Researcher: The target is a putative MazG NTP pyrophosphohydrolase catalytic core protein from Sphaerotilaceae: MATNYTAKQLCELAAELDAMAEALPVDAPGGEGKEYYKWCQALGGAASNLRLMAVQDIMADTSDPLSEIILATSEAKRTIARLKKFTRSVELIGDVLLLSTVIWLRKWSLVSPTFKELRADLKG

The starting binder is a nanobody, numbered sequentially along its chain rather than by an antibody scheme: QVQLVESGGGLVQAGGSLRLSCAASGRTSRIRLMGWFRQAPGKEREFVAAIIWRGGSTYYADSVKGRFTISRDNAKNTVYLQMNSLKPEDTAVYYCAALAFDFGSDDGGVYEYWGQGTQVTVSS

Structure prediction before any mutation:
């Protein structure tokens, strides 16, 4: 089953990744700030990759609409900002980064597993 | 660098079982997902099963649901694919794959690693 990932939607996802990176508390003490900084750099790289991809619409061989992925990514960003809990934040950042990467690599069969994992972690 | 080594392939009669193993070595601390793909002669490589490293959530292709089980041993950085009720259509080279975070210098920060594959042949 395939769905259209539009260039606009890919740019929207990239913008969500940048916003997430900007909100991470890189000044946190005890080594957490250093780890957040690494995640910021990874999120920025993933956003850049999605923008490179967004030169045209892509027929994605997945049933998961990019609009739902964007909404879940935005929810993850808000959850990180609200809770400010390192362990939970790293889980959500990792889920988002992995999902963004499987999209960029066009590993469509892995979109549903990684998206379901993000949704599950959002509930916990 | 992550190295993946598959084992457990072989010849089995239809209705039989095999258990594949995939041992990961090297810089394994950032593995996020491991899984199995397979490639039959003349066909594209296709997704079989994946396990999310944290939490252990599992995902399956429809063609193997109910027959195959992916599991892990985190202490050994090893995943298993228990294949039951095997059919001739399951004949393929089975590849272990891993996605791991690596915060070096690149865009995205996620790397894809593959094993060399192990042959599974199901005869009638």
């Amino acid at each position: 089953m395939a769905t259209n990932y539009t260039a606009k939607q890919l740019c929207e996802l990239a913008a969500e990744l940048d916003a997430m990176a900007e909100a991470l508390p890189v000044d946190a003490p005890g080594g957490e700030g250093k780890e957040y900084y690494k995640w910021c750099q990874a999120l920025g790289g993933a956003a850049s990759n999605l923008r490179l991809m967004a030169v045209q619409d892509i027929m994605a061989d997945t049933s998961d609409p990019l609009s739902e992925i964007i909404l879940a990514t935005s929810e993850a960003k808000r959850t990180i900002a609200r809770l400010k809990k390192f362990t939970r934040s790293v889980e959500l950042i990792g889920d988002v980064l992995l999902l963004s990467t499987v999209i960029w690599l066009r590993k469509w069969s892995l979109v549903s597993p990684t998206f379901k994992e993000l949704r599950a972690d959002l509930k916990g | 660098q992550v190295q993946l080594v598959e084992s457990g392939g072989g010849l089995v009669q239809a209705g039989g079982s095999l258990r594949l193993s995939c041992a990961a070595s090297g810089r394994t601390s950032r593995i996020r997902l491991m899984g199995w793909f397979r490639q039959a002669p003349g066909k594209e490589r296709e997704f079989v099963a994946a396990i999310i490293w944290r939490g252990g959530s599992t995902y399956y292709a429809d063609s193997v649901k109910g027959r195959f089980t992916i599991s892990r041993d985190n202490a050994k950085n090893t995943v298993y694919l228990q294949m039951n009720s095997l059919k001739p259509e399951d004949t393929a080279v089975y590849y272990c794959a891993a996605l791991a975070f690596d915060f070096g210098s690149d865009d995205g920060g996620v790397y894809e690693y593959w094993g060399q594959g192990t042959q599974v042949t199901v005869s009638s």

Where does it sit?

Modeller: On a mostly helical surface of the target, where Trp39, Leu97, Leu98, Leu110 and Pro113 form a nonpolar stretch bordered by charged residues such as Glu35, Lys107 and Glu117. The structures and the changes in binding are all computed, not measured.

Researcher: What happens with isoleucine 52 to arginine in CDR2, together with leucine 99 to aspartate in CDR3?

Modeller: That mutant is far less likely to bind, by the model. Originally Ile52 rests against the target's Glu117 and Leu99 against its Leu98, but the mutant has no reliable placement. Burying charge near Leu98 could be costly, though neither mutation can be blamed alone.

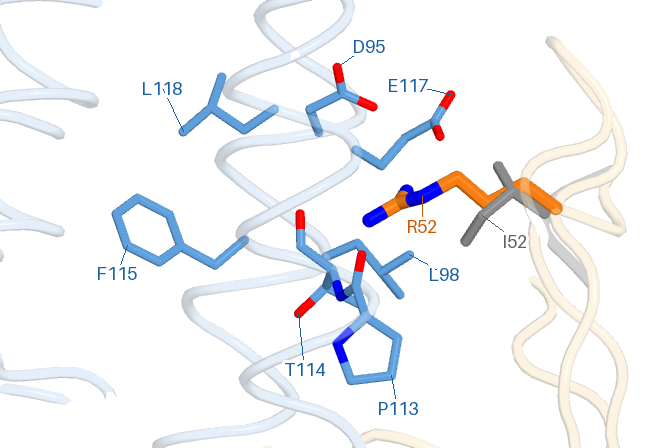
Isoleucine 52 to arginine, overlaid on the earlier pose near the target's Leu98, Pro113 and Glu117, with the old side chain gray, the new one orange and target residues blue. Here and below, any dashes link polar atoms that lie close in one sampled model; the text goes by what most predictions agree on, which may be fewer bonds.

Researcher: And isoleucine 52 to phenylalanine?

Modeller: The modelled interaction gets stronger, and this becomes the running best. Phe52 keeps the contact with Glu117 and also reaches the target's Leu98, Pro113 and Thr114, so the broad ring may cover that patch more fully.

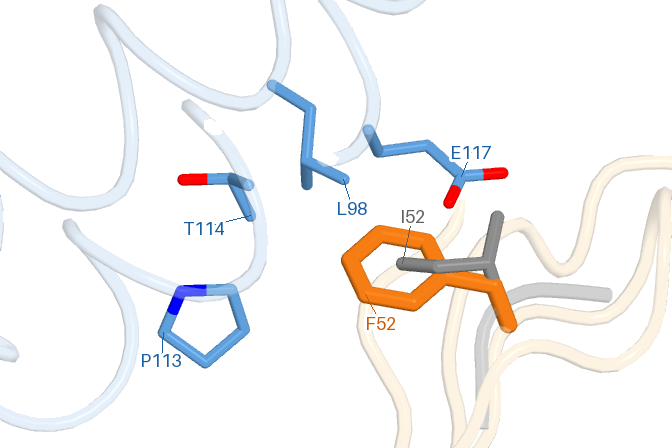
Isoleucine 52 to phenylalanine, with the target's Leu98, Pro113, Thr114 and Glu117.

Researcher: What about phenylalanine 101 to leucine, in CDR3?

Modeller: It comes out behind the running best in the prediction. Phe101 lies against the target's Trp39, Gly94 and Leu97, whereas leucine loses Gly94. Glycine leaves the helix surface exposed, which probably suits a flat ring.

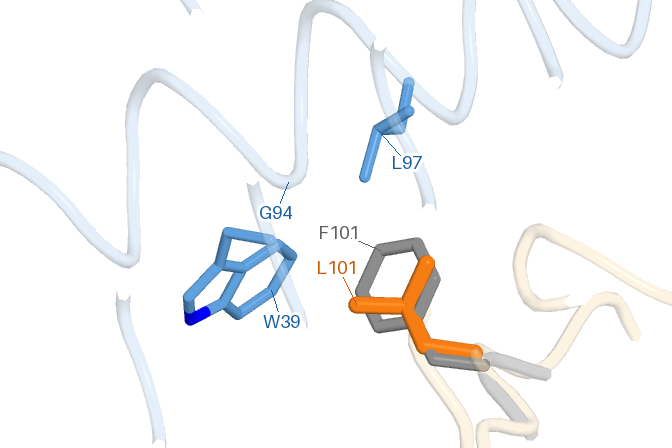
Phenylalanine 101 to leucine, beside the target's Trp39, Gly94 and Leu97.

Researcher: How does leucine 99 to valine fare?

Modeller: The modelled interaction gets much weaker. Valine still touches the target's Leu98, and although the binder's Phe52 loses Thr114, other contacts appear. The contacts don't explain so large a drop; the shorter side chain may leave a gap.

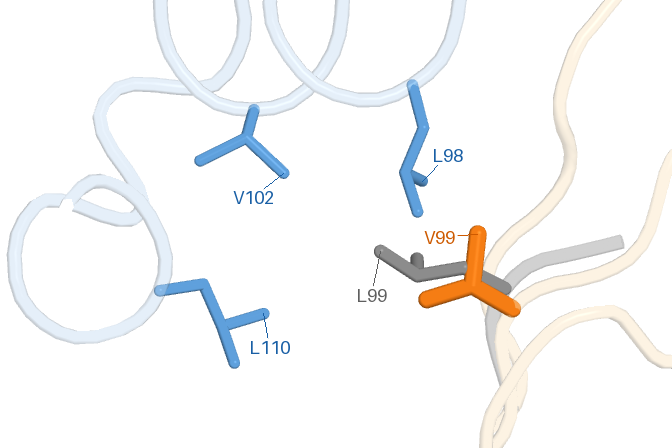
Leucine 99 to valine, near the target's Leu98, Val102 and Leu110.

Researcher: And phenylalanine 52 to serine?

Modeller: By the model, binding becomes much less likely. Serine gives up the target's Leu98, Pro113 and Thr114 and only grazes Glu117, while the binder's Ser57 loses its hydrogen bond to that glutamate. A small polar side chain seems unable to cover the patch.

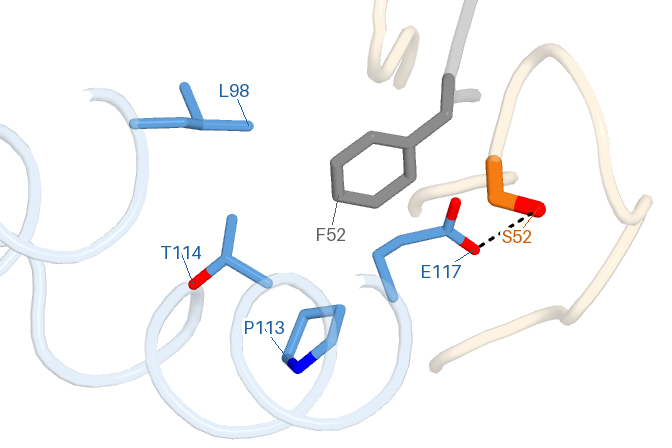
Phenylalanine 52 to serine, facing the target's Leu98, Pro113, Thr114 and Glu117.

Researcher: What does aspartate 107 to glycine do, in CDR3?

Modeller: It comes out ahead in the prediction and is the new running best. Neither residue makes lasting contact with the target, and the binder's Phe103 even loses Ala42, so contacts don't account for the gain. Removing a charge or freeing the loop might help.

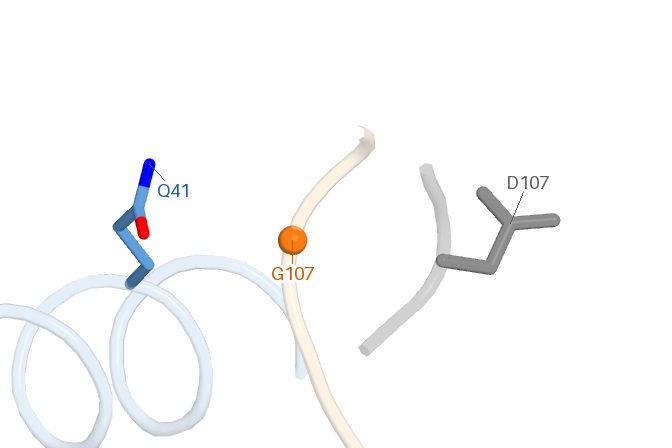
Aspartate 107 to glycine, with the old binder overlaid on the new pose and the target's Gln41 drawn.

Researcher: Suppose we combine arginine 32 to isoleucine, in CDR1, with phenylalanine 52 to leucine?

Modeller: The pair falls far behind in the prediction, with no dependable pose. In the running best, Arg32 forms a salt bridge with the target's Asp95, hydrogen bonds to the backbone of Glu91, and leans on Gly94 and Leu98. Isoleucine cannot make those polar bonds, and leucine lacks the ring of Phe52, but their effects can't be separated.

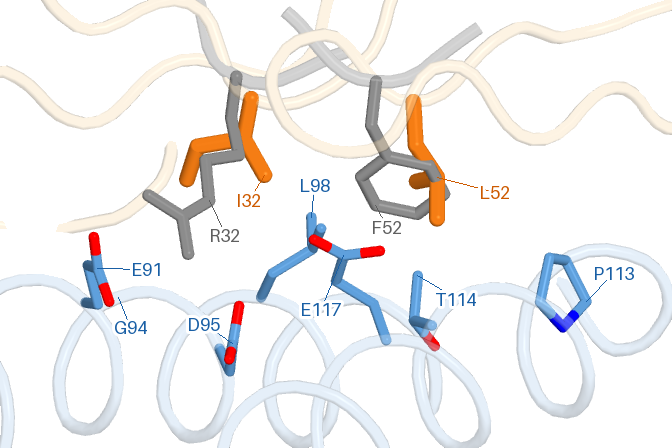
Arginine 32 to isoleucine and phenylalanine 52 to leucine, around the target's Glu91, Asp95, Leu98 and Glu117.

Researcher: What about phenylalanine 101 to arginine?

Modeller: The modelled interaction weakens. Arginine retains the target's Trp39 but loses Gly94 and Leu97. Taken with the leucine mutant, this suggests that the spot prefers an aromatic ring to either a charge or a smaller hydrocarbon.

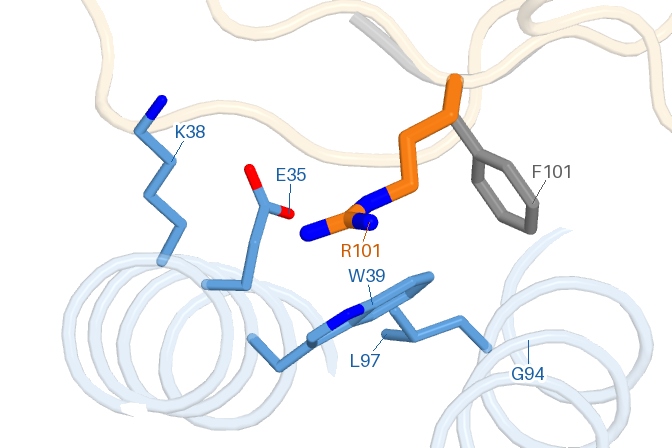
Phenylalanine 101 to arginine, among the target's Glu35, Lys38, Trp39, Gly94 and Leu97.

Researcher: And arginine 32 to tyrosine with aspartate 106 to glycine, in CDR3?

Modeller: Together they strengthen the modelled interaction, and both are carried forward. Tyr32 stays against the target's Gly94 and Leu98 without the arginine's bonds to Asp95 and Glu91, so those bonds appear dispensable here. Binder position 106 has no persistent contact before or after, while Phe101 trades the target's Gly94 for Ala42. Either mutation could be behind the gain.

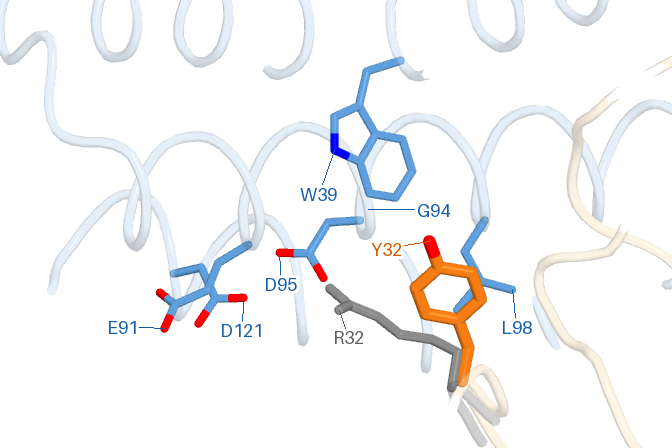
Arginine 32 to tyrosine, near the target's Glu91, Gly94, Asp95 and Leu98.

Researcher: How about leucine 99 to tyrosine?

Modeller: This mutant is more likely to bind, by the model, and takes over as the running best. Tyr99 keeps the target's Leu98 and extends to Val102 and Leu110. The binder's Leu33 also gains Leu110, though Tyr32 loses Leu98. Since valine fell behind, reach across this nonpolar surface probably matters.

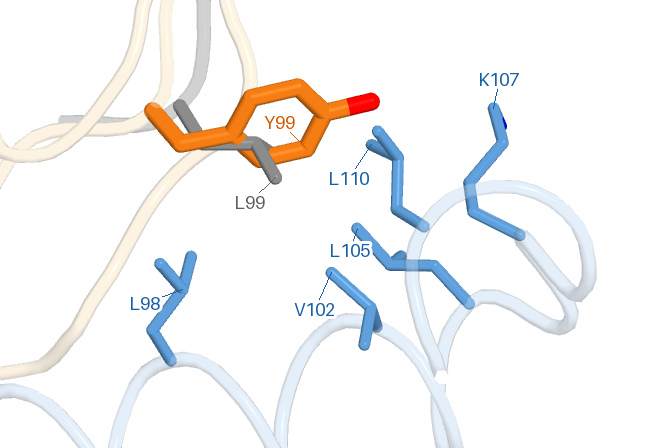
Leucine 99 to tyrosine, with the target's Leu98, Val102, Leu105 and Leu110.

Researcher: And phenylalanine 103 to tyrosine, also in CDR3?

Modeller: It comes out about level in the prediction, so Phe103 stays. Phenylalanine rests on the target's Lys38, whereas tyrosine only brushes it and the binder's Phe101 picks up that contact. The added hydroxyl finds no evident partner.

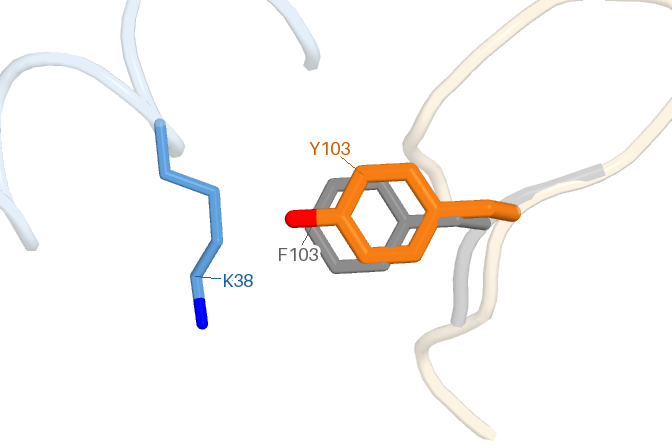
Phenylalanine 103 to tyrosine, beside the target's Lys38.

Researcher: What if we go back, phenylalanine 52 to isoleucine?

Modeller: The modelled interaction is essentially unchanged, and Phe52 is retained. Isoleucine touches only the target's Glu117, while the binder's Tyr32 regains Leu98. The ring's earlier advantage seems to depend on its surroundings; perhaps Tyr32 and Tyr99 now cover enough of Leu98.

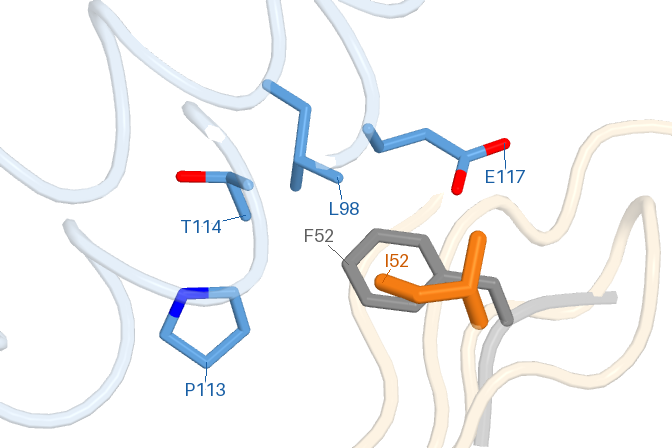
Phenylalanine 52 to isoleucine, facing the target's Leu98, Pro113, Thr114 and Glu117.

Researcher: And phenylalanine 52 to leucine with tyrosine 99 to aspartate?

Modeller: The model makes this mutant far less likely to bind and cannot place it with confidence. Both rings that met the target's Leu98 are gone. As isoleucine is tolerated at 52, I suspect the aspartate facing Leu98, Val102 and Leu110, but neither mutation is tested alone.

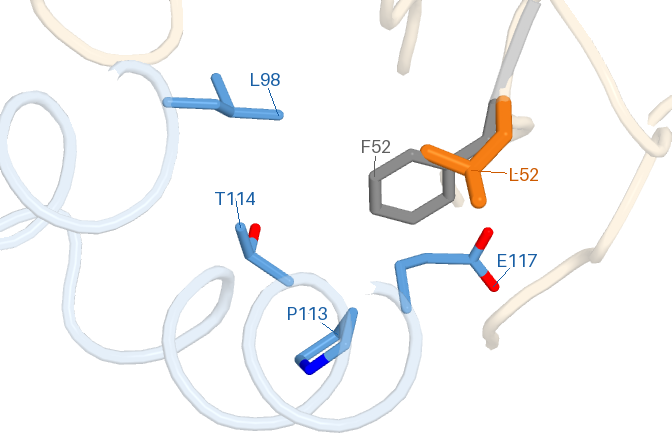
Phenylalanine 52 to leucine, overlaid on the earlier pose by the target's Leu98, Pro113, Thr114 and Glu117.

Researcher: What does serine 57 to threonine do, in CDR2?

Modeller: It roughly ties in the prediction, leaving Ser57 in place. Both hydroxyls hydrogen bond to the target's Glu117, and the extra methyl adds no contact.

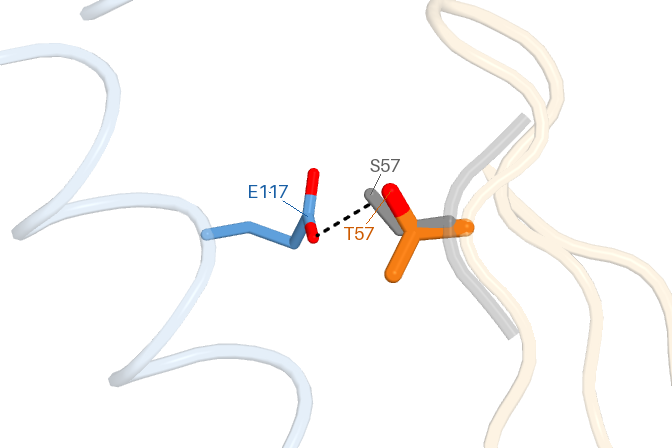
Serine 57 to threonine, next to the target's Glu117.

Researcher: And tyrosine 59 to histidine in CDR2, with glutamate 112 to tryptophan in CDR3?

Modeller: The modelled interaction becomes much weaker. His59 still meets the target's Pro113 and Lys116 but lacks the tyrosine's hydrogen bond to Glu117. Trp112 keeps the target's Leu105 and adds Leu110, while forfeiting the salt bridge to Lys107. The lost polar bonds may be responsible, though their shares are unknown and neighbouring contacts also shift.

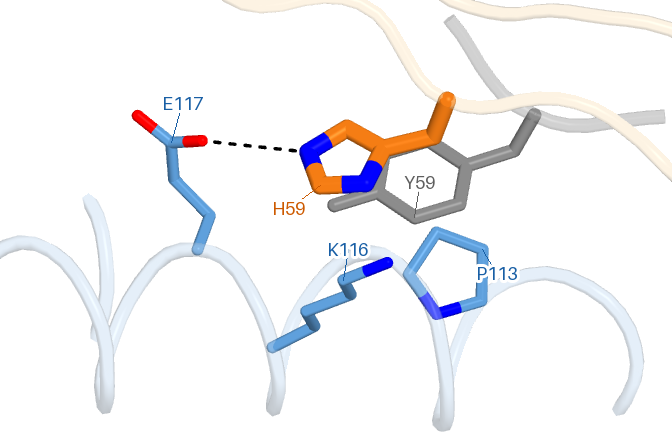
Tyrosine 59 to histidine, with the target's Pro113, Lys116 and Glu117.

Researcher: Which design is best overall?

Modeller: The one carrying Tyr32, Phe52, Tyr99, Gly106 and Gly107. It comes out far ahead of the start in the prediction, with a confidently modelled interface: QVQLVESGGGLVQAGGSLRLSCAASGRTSRIYLMGWFRQAPGKEREFVAAIFWRGGSTYYADSVKGRFTISRDNAKNTVYLQMNSLKPEDTAVYYCAAYAFDFGSGGGGVYEYWGQGTQVTVSS

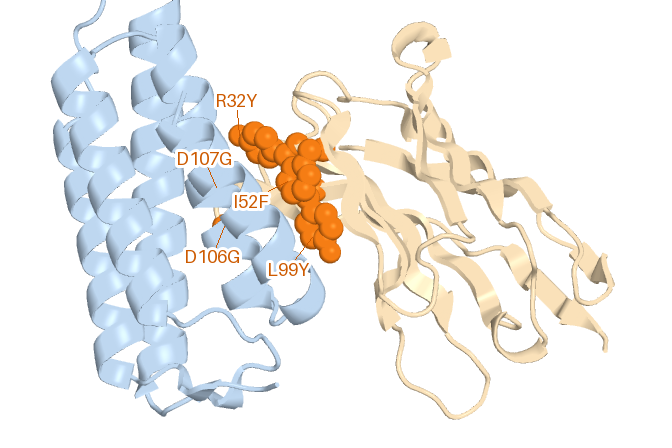
The final complex, with the target pale blue, the binder pale orange and the side chains that differ from the start as orange spheres.

Researcher: So what does this target want from a binder?

Modeller: The predictions favor broad coverage of its nonpolar surface: tyrosine at binder position 99 over Leu98, Val102 and Leu110, and phenylalanine at 101 against Trp39 and Leu97. Position 52 suits phenylalanine, with isoleucine comparable once the other mutations are present. Glycine is favored over aspartate at binder position 107, while Tyr32 and Gly106 are supported only as a pair.

At the rim, they favor keeping a hydroxyl at 57 and Tyr59 toward the target's Glu117, and Glu112 toward its Lys107, although the evidence for Tyr59 and Glu112 is joint. They argue against serine at 52, valine at 99, leucine or arginine at 101, and probably a negative charge at 99.